The target is a hydrogenase maturation protease from Hyphomicrobiales, or possibly one domain of it: MAGSPLYVGIGNSFRSDDGVGPWIAGELGARGRDTKVHAGDGTGLIDLFQERGSIVLIDATQSGVEPGTLVTFDAIADRLPAEFFRYSTHRFALAEAVEIARHLGLLPKELMVYGIEGAIFEPGTSLSAPVRAAAEGLVDRLARQMQPQGAV

The starting design is a 93-residue minibinder: GYEDFTVEELEAHVEELKRYLRFAKRFPNNPEVMLWLLIQVAESYYFDEPEDVREKVKELAKQFPIDHEMLVDLIKETIEIVEEILEEKKAEQ

Predicted structure:
Amino acid sequence: MAGSPLYVGIGNSFRSDDGVGPWIAGELGARGRDTKVHAGDGTGLIDLFQERGSIVLIDATQSGVEPGTLVTFDAIADRLPAEFFRYSTHRFALAEAVEIARHLGLLPKELMVYGIEGAIFEPGTSLSAPVRAAAEGLVDRLARQMQPQGAV
Amino acid sequence: GYEDFTVEELEAHVEELKRYLRFAKRFPNNPEVMLWLLIQVAESYYFDEPEDVREKVKELAKQFPIDHEMLVDLIKETIEIVEEILEEKKAEQ
């Protein structure tokens, strides 16, 4: 019913596993999906929510579970756990930006959030092995979802 | 501090602060939005501090209610500071 989603990779590609969102966005983009990379600042995210009726956010989490663990949130239906998304000060804005947008009636019609638990956040351009494996699995999963055009 | 930012990072931050300013003016009587914006500005200004700036701002806001005019002035002053640093860095290049 809603048009194809905008896939938004949140994070920093130069901070190891914090680059998982941008990495997945790049892979989905190579497979023909509509994608953006975003630093995660709160007012920029709320502006982004106004661009499309269906948005998928992809970010690293740091909640203490096993690295590579995939968590999924329907951010329309439920509040995001802010402490999962607090790797850097700018990235704390994600959960709060969603709640501010909800408070103001500015959420898109559909907002899904995928989190992949990171292991390594120090400077670096490579994803750790468990995070890379999880990211590849998520790319495959999201790429298999129905595309509005070319669906046969 | 901002002195450690590249020209490109400072330019992006000026645009971010301008978005904060427009957002503050759009919702001038919303305490939740004002607190949130104050936190965003404080975190961007003190991003290299070891302390939890976010929690300190929340605690101070309980004692000293946020005034819309004060928030707008703080954002404007921050823009001026970042723009001065940006111009100084451009002159060094």
């Amino acid at each position: 019913m809603a048009g194809s989603p905008l896939y938004v990779g949140i994070g920093n590609s130069f901070r190891s596993d914090d680059g998982v969102g941008p990495w997945i966005a790049g892979e989905l983009g190579a497979r023909g999906r509509d994608t953006k990379v975003h630093a995660g600042d709160g007012t920029g995210l709320i502006d982004l929510f106004q661009e499309r009726g269906s948005i998928v956010l992809i970010d690293a989490t740091q909640s203490g579970v096993e690295p590579g663990t995939l968590v999924t949130f329907d951010a329309i239906a439920d509040r995001l756990p802010a402490e999962f998304f607090r790797y850097s000060t700018h990235r704390f804005a994600l959960a709060e930006a969603v709640e501010i947008a909800r408070h103001l009636g500015l959420l898109p019609k559909e907002l899904m959030v995928y989190g992949i638990e990171g292991a390594i956040f120090e400077p670096g351009t490579s994803l750790s092995a468990p995070v890379r494996a999880a990211a590849e699995g998520l790319v495959d999963r999201l790429a298999r979802q129905m595309q509005p055009q070319g669906a046969v | 501090g901002y002195e450690d930012f590249t020209v490109e990072e400072l330019e992006a931050h000026v645009e971010e602060l301008k978005r904060y300013l427009r957002f503050a003016k759009r919702f001038p009587n919303n305490p939740e939005v004002m607190l949130w914006l104050l936190i965003q500005v404080a975190e961007s200004y003190y991003f290299d501090e070891p302390e939890d700036v976010r929690e300190k701002v929340k605690e101070l806001a309980k004692q000293f209610p946020i005034d819309h005019e004060m928030l707008v002035d703080l954002i404007k002053e921050t823009i001026e500071i970042v723009e001065e640093i940006l111009e100084e860095k451009k002159a060094e290049q």

The site on the target is mostly helical. It has a largely nonpolar surface, made of Gly42, Thr43, Ile46, Ala97, Ile100 and Leu104, together with the acidic Asp41, Asp47 and Glu96 and the imidazole of His103. The binder meets it mainly with its first two helices and the loop between them. All structures here are computed, and each mutation's effect is deduced from a prediction of the interface, with nothing measured.

Every mutation is in the binder and is compared with the running best, which at first is the starting design.

Problem: How is predicted binding affected by p.Arg19Met, in the first helix?

Solution: Negatively, and by a wide margin. The binder's Arg19 forms a salt bridge with the target's Asp41. Methionine is also long and flexible but has no charge, and the variant cannot be placed on the target with confidence. Losing the charge pair is the likely cause, and the mutation is dropped.

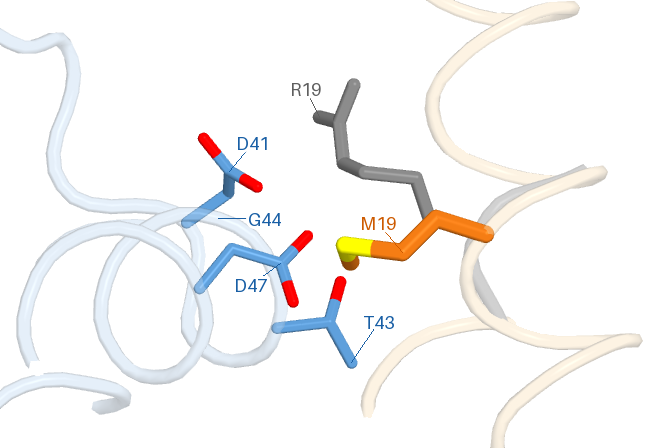
Mutation p.Arg19Met laid onto the earlier design's pose, with the old side chain gray, the new one orange, and target residues Asp41, Thr43, Gly44 and Asp47 blue. These views use one predicted model apiece and draw its polar contacts as dashes; some don't hold up in repeat predictions, and the text doesn't count them.

Problem: Would p.Phe23Leu, a turn further along that helix, tighten or loosen the modelled grip on the target?

Solution: Loosen it greatly. The binder's Phe23 rests against the target's Thr43, Ile46 and Leu104. Leucine keeps the hydrophobic character, yet no reliable binding arrangement emerges. A smaller, branched side chain may be unable to cover the same surface as a flat ring.

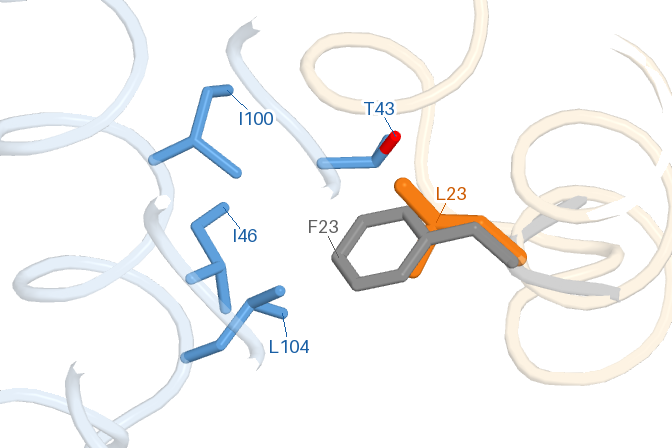
Mutation p.Phe23Leu laid onto the earlier design's pose, with target residues Thr43, Ile46, Ile100 and Leu104.

Problem: Does p.Phe23Asn impair predicted binding?

Solution: Yes, severely. Asparagine gives up the ring and brings a small polar amide to the target's nonpolar Ile46 and Leu104, which offer it no side-chain hydrogen bonds. That mismatch probably adds to the loss of size, and the binder's position is again uncertain.

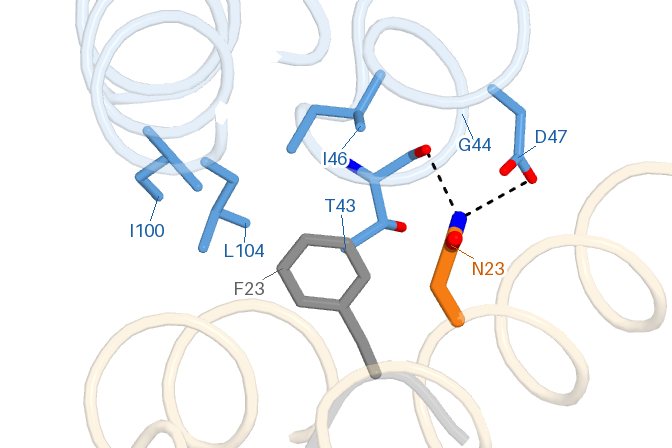
Mutation p.Phe23Asn with target residues Thr43, Ile46, Asp47, Ile100 and Leu104.

Problem: What does p.Leu37Tyr, in the second helix, do to computed binding?

Solution: It weakens it sharply. The binder's Leu37 only grazes the target's Thr43, yet tyrosine here leaves no trustworthy model of the complex. So faint a contact explains little, though the larger ring might crowd the interface or the binder's own helices.

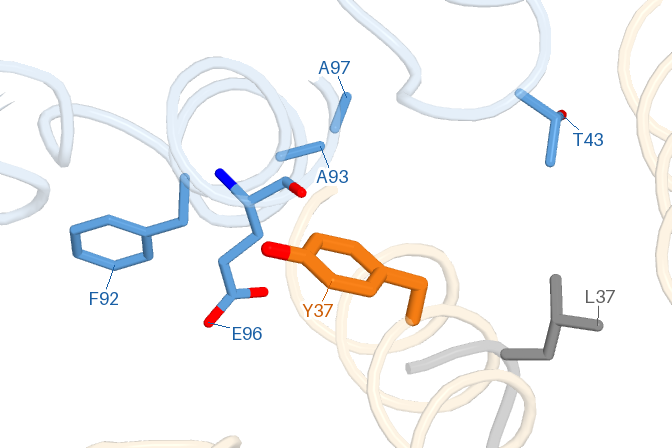
Mutation p.Leu37Tyr laid onto the earlier design's pose, with target residues Thr43, Phe92, Glu96 and Ala97.

Problem: Is p.Phe23Met expected to tighten or loosen the grip?

Solution: Loosen it, by a lot. Methionine is nonpolar and can bend to fit, but it too yields no dependable placement where phenylalanine met the target's Thr43, Ile46 and Leu104. Taken with leucine and asparagine, this suggests that the ring's size and shape matter. The starting design remains the running best.

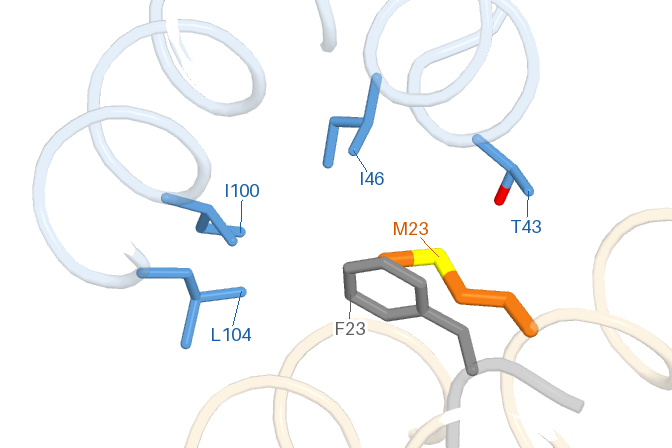
Mutation p.Phe23Met with target residues Thr43, Ile46, Ile100 and Leu104.

Problem: Does p.Phe47Pro, in the loop after the second helix, impair modelled binding?

Solution: No, it improves it. Neither residue makes lasting contact with the target. Elsewhere, the binder's Arg22 gains a salt bridge with the target's Asp47, while its Glu16 comes away from the target's Asp41 and its Phe23 from the target's Leu104. Proline restricts the backbone and may subtly reposition the helices, so any benefit seems indirect. This variant becomes the running best.

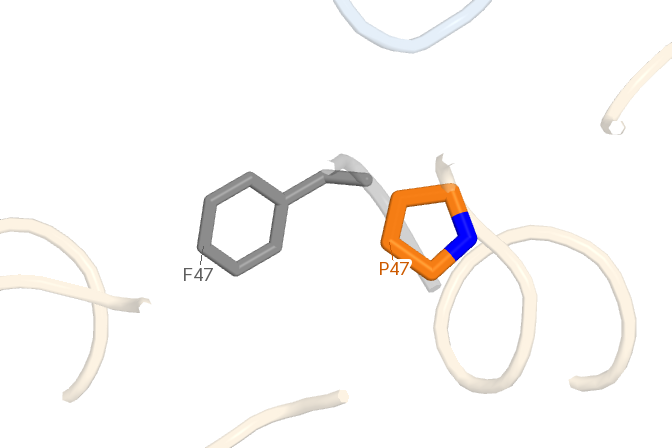
Mutation p.Phe47Pro, with no target residue close enough to be drawn.

Problem: How is predicted binding affected by p.Asn30Asp, in the loop between the first two helices?

Solution: Positively. The binder's Asn30 hydrogen-bonds to the target's His103, and aspartate keeps that bond while also settling against the histidine. The binder's Glu16 returns to the target's Asp41 as well. Aspartate has nearly the same shape as asparagine, but its carboxylate is a stronger acceptor, which plausibly suits the imidazole. The mutation joins Pro47 in the running best.

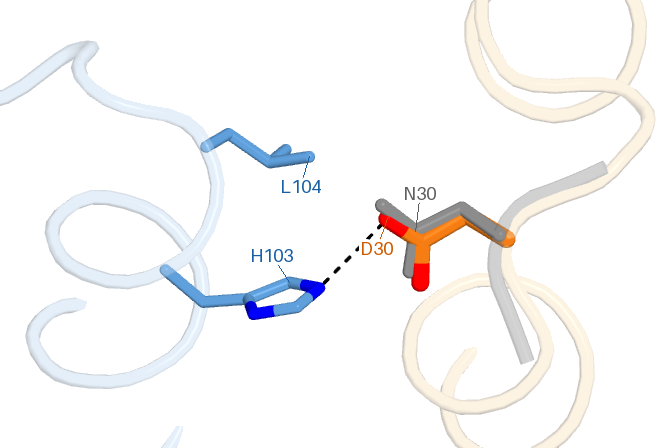
Mutation p.Asn30Asp with target residues His103 and Leu104.

Problem: Would p.Glu32Ile, early in the second helix, tighten or loosen the computed grip?

Solution: Neither, likely. In the running best, the binder's Glu32 both touches and hydrogen-bonds to the target's His103, and isoleucine keeps only the touch. The binder's Arg19 gains a hydrogen bond to the target's Thr43, and its Trp36 loses contact with the target's Ala97. Either these changes balance or the glutamate's bond counts for little. Glu32 stays.

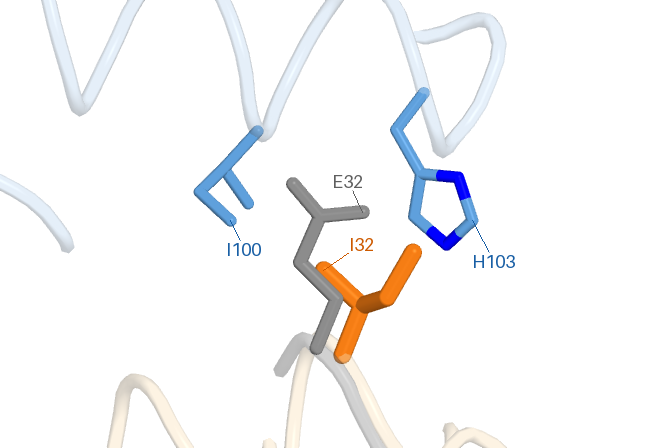
Mutation p.Glu32Ile with target residues Ile100 and His103.

Problem: Does p.Trp36Tyr, also in the second helix, impair predicted binding?

Solution: Yes, binding is impaired in the model. The binder's Trp36 spans the target's Gly42, Thr43, Ile46, Ala97 and Ile100. Tyrosine reaches only the target's Glu96 and Ile100, and the binder shifts on the site. Glycine and alanine leave room for a broad side chain, which the fused rings of tryptophan appear to fill better. Trp36 is retained.

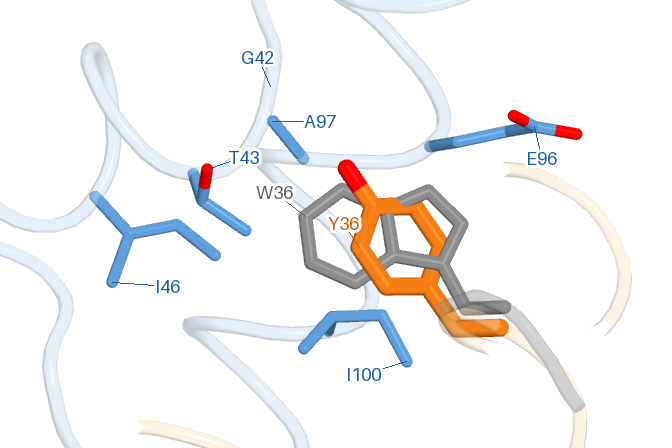
Mutation p.Trp36Tyr with target residues Gly42, Thr43, Ile46, Glu96, Ala97 and Ile100.

Problem: How does computed binding respond to p.Glu16Asn, in the first helix?

Solution: It doesn't, really. The binder's Glu16 lies against the target's Asp41, putting like charges close together. Asparagine keeps the contact and removes the charge, with no clear gain. The repulsion may be mild, perhaps offset by the binder's nearby Arg19. The running best is unchanged.

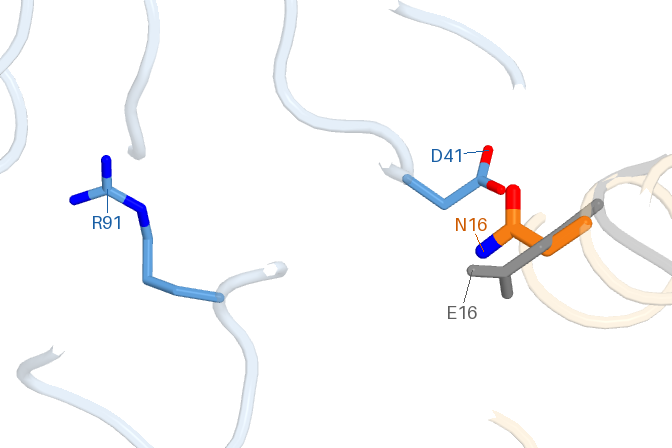
Mutation p.Glu16Asn with target residues Asp41 and Arg91.

Problem: Would p.Leu37Ala tighten or loosen the predicted hold on the target?

Solution: Loosen it considerably. Leucine's light touch on the target's Thr43 disappears. The binder's Glu32 also loses its hydrogen bond to the target's His103, and its Trp36 leaves the target's Ala97, but p.Glu32Ile lost both without harm, so the contacts hardly explain this. Since larger and smaller replacements both fare badly, Leu37 may be a close-fitting support for the binding face, and it stays.

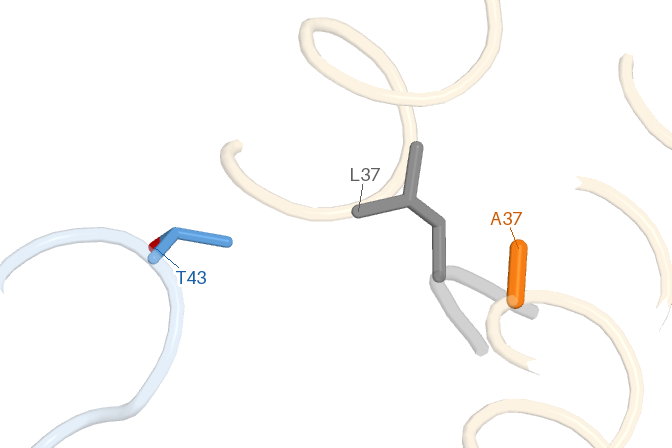
Mutation p.Leu37Ala with target residue Thr43.

Problem: Does p.Asp30Gln impair modelled binding?

Solution: Yes, heavily. Glutamine still hydrogen-bonds to the target's His103 but no longer nestles against it, while the binder's Phe23 gains contact with the target's Ile100. A hydrogen bond alone seems insufficient here. Glutamine is neutral and a carbon longer than aspartate, and it may fit the loop poorly. The mutation is set aside.

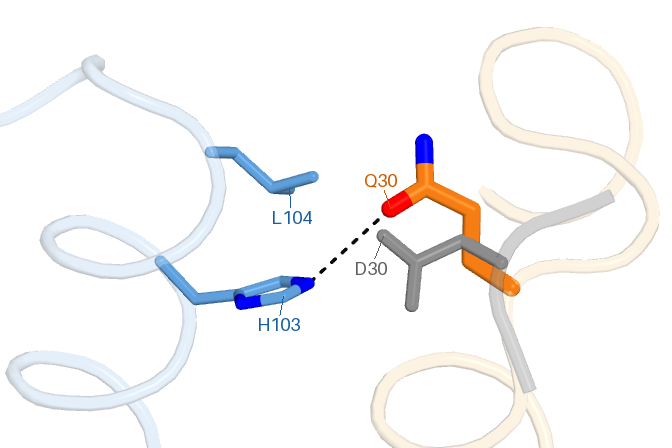
Mutation p.Asp30Gln with target residues His103 and Leu104.

Problem: How is predicted binding affected by p.Arg19Tyr?

Solution: Negatively. In the running best, the binder's Arg19 pairs with the target's Asp41 and lies along its Thr43 and Gly44. Tyrosine keeps the contacts with Thr43 and Gly44, hydrogen-bonds to the backbone of Thr43, and both touches and hydrogen-bonds to the target's Asp47. These additions apparently fall short of replacing the salt bridge, so arginine stays.

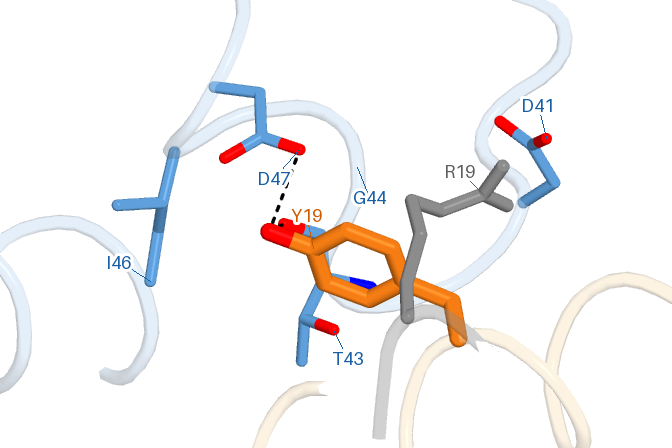
Mutation p.Arg19Tyr with target residues Asp41, Thr43, Gly44 and Asp47.

Problem: Is p.Phe27Ile, in the loop after the first helix, expected to tighten or loosen the grip?

Solution: Loosen it a great deal. The binder's Phe27 leans on the target's Leu104, whereas isoleucine finds no stable contact. The interface rearranges: the binder's Arg26, Pro28 and Gln40 meet the target's Asp47, Leu104 and Phe92 respectively, and its Glu32 leaves the target's His103. The ring's reach probably secures this edge in a way the new contacts cannot, and Phe27 is kept.

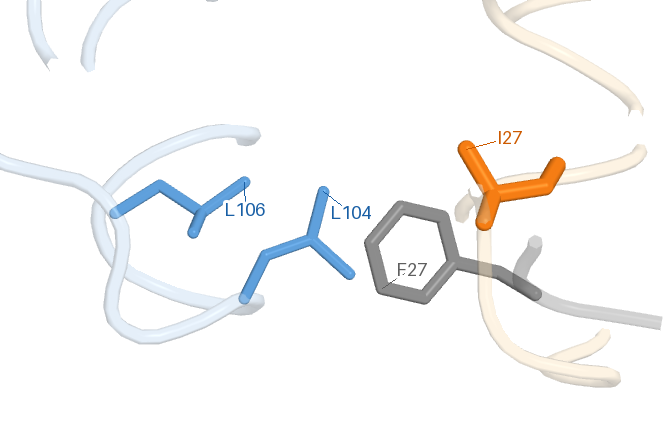
Mutation p.Phe27Ile with target residues Leu104 and Leu106.

Problem: Does p.Arg19Met impair predicted binding now that the running best carries Asp30 and Pro47?

Solution: Yes, and again severely. This time the contacts can be read: methionine touches the target's Thr43 but loses its Gly44 and the salt bridge with its Asp41. Tyrosine also lacked that bridge and suffered less, perhaps because it offered hydrogen bonds that methionine does not. The running best keeps Arg19.

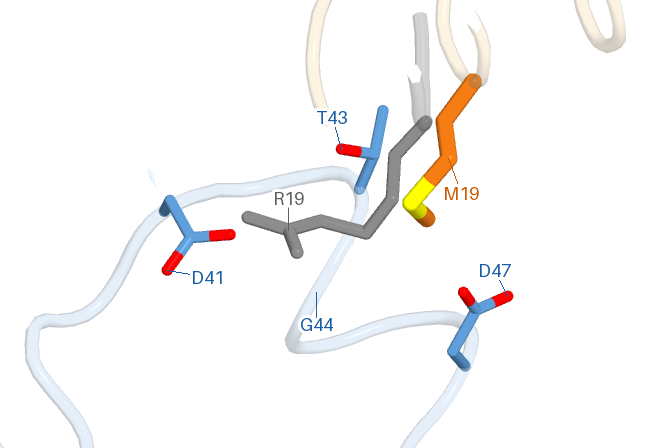
Mutation p.Arg19Met with target residues Asp41, Thr43, Gly44 and Asp47.

Problem: What does p.Tyr20Gln, in the first helix, do to computed binding?

Solution: It strengthens it. The binder's Tyr20 presses against the target's Asp41 and Thr43, while glutamine merely brushes Thr43. No new contact accounts for the gain. One possibility is that a slimmer polar side chain relieves crowding beside the salt bridge made by the binder's Arg19. The mutation is carried into the running best.

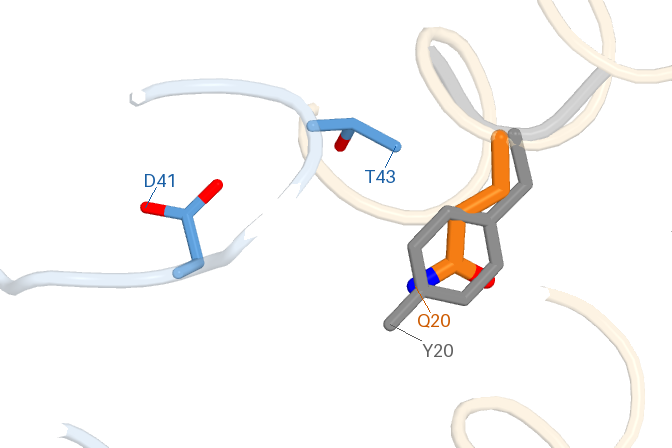
Mutation p.Tyr20Gln with target residues Asp41 and Thr43.

Problem: Would p.Asp30Met tighten or loosen the modelled grip?

Solution: Loosen it sharply. Methionine lies against the target's His103 and Leu104 but gives up the hydrogen bond to the histidine. The binder's Phe23 regains the target's Leu104, and its Arg19 loses the target's Thr43. Added nonpolar contact does not rescue the variant. Like the glutamine result, this suggests that the position needs a short polar side chain, and Asp30 stays.

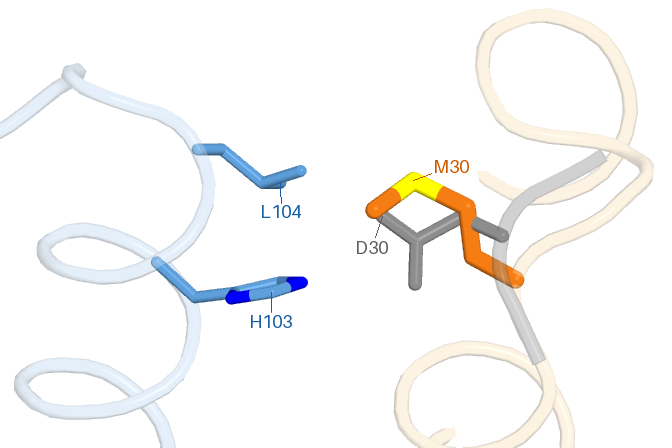
Mutation p.Asp30Met with target residues His103 and Leu104.

The best design overall carries p.Tyr20Gln, p.Asn30Asp and p.Phe47Pro. Its interface is modelled with confidence, and its predicted binding is far better than that of the starting design.

Its sequence is: GYEDFTVEELEAHVEELKRQLRFAKRFPNDPEVMLWLLIQVAESYYPDEPEDVREKVKELAKQFPIDHEMLVDLIKETIEIVEEILEEKKAEQ

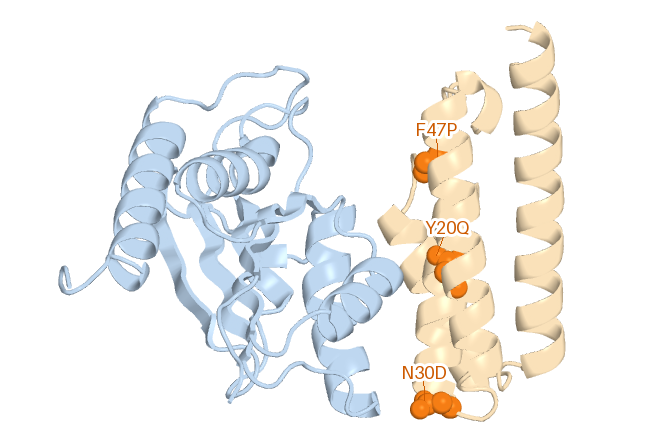
The whole final complex, with the target pale blue, the binder pale orange, and the side chains that differ from the start as orange spheres.

Against this target, the predictions favor large aromatic side chains over the nonpolar surface. The binder's Trp36 covers the stretch from the target's Gly42 and Thr43 to its Ala97 and Ile100, the binder's Phe23 sits on the target's Thr43 and Ile46, and its Phe27 rests on the target's Leu104. Every smaller replacement tried at these positions is predicted to weaken binding.

Around the rings, the predictions favor arginine at binder position 19 to pair with the target's Asp41, and a short acceptor at position 30, preferably aspartate, for the target's His103. The binder's Arg22 and Arg54 form salt bridges with the target's Asp47 and Glu96, and its Val33 touches the target's Leu104, though none of these is tested by mutation. Binder positions 16 and 32 each tolerate the replacement tried. Positions with little or no target contact matter too, with Gln20, Leu37 and Pro47 preferred in the binder.

The changes to avoid, on these predictions, are shrinking the rings at binder positions 23, 27 and 36, removing the charge at 19, lengthening the side chain at 30, and making the one at 37 much larger or smaller.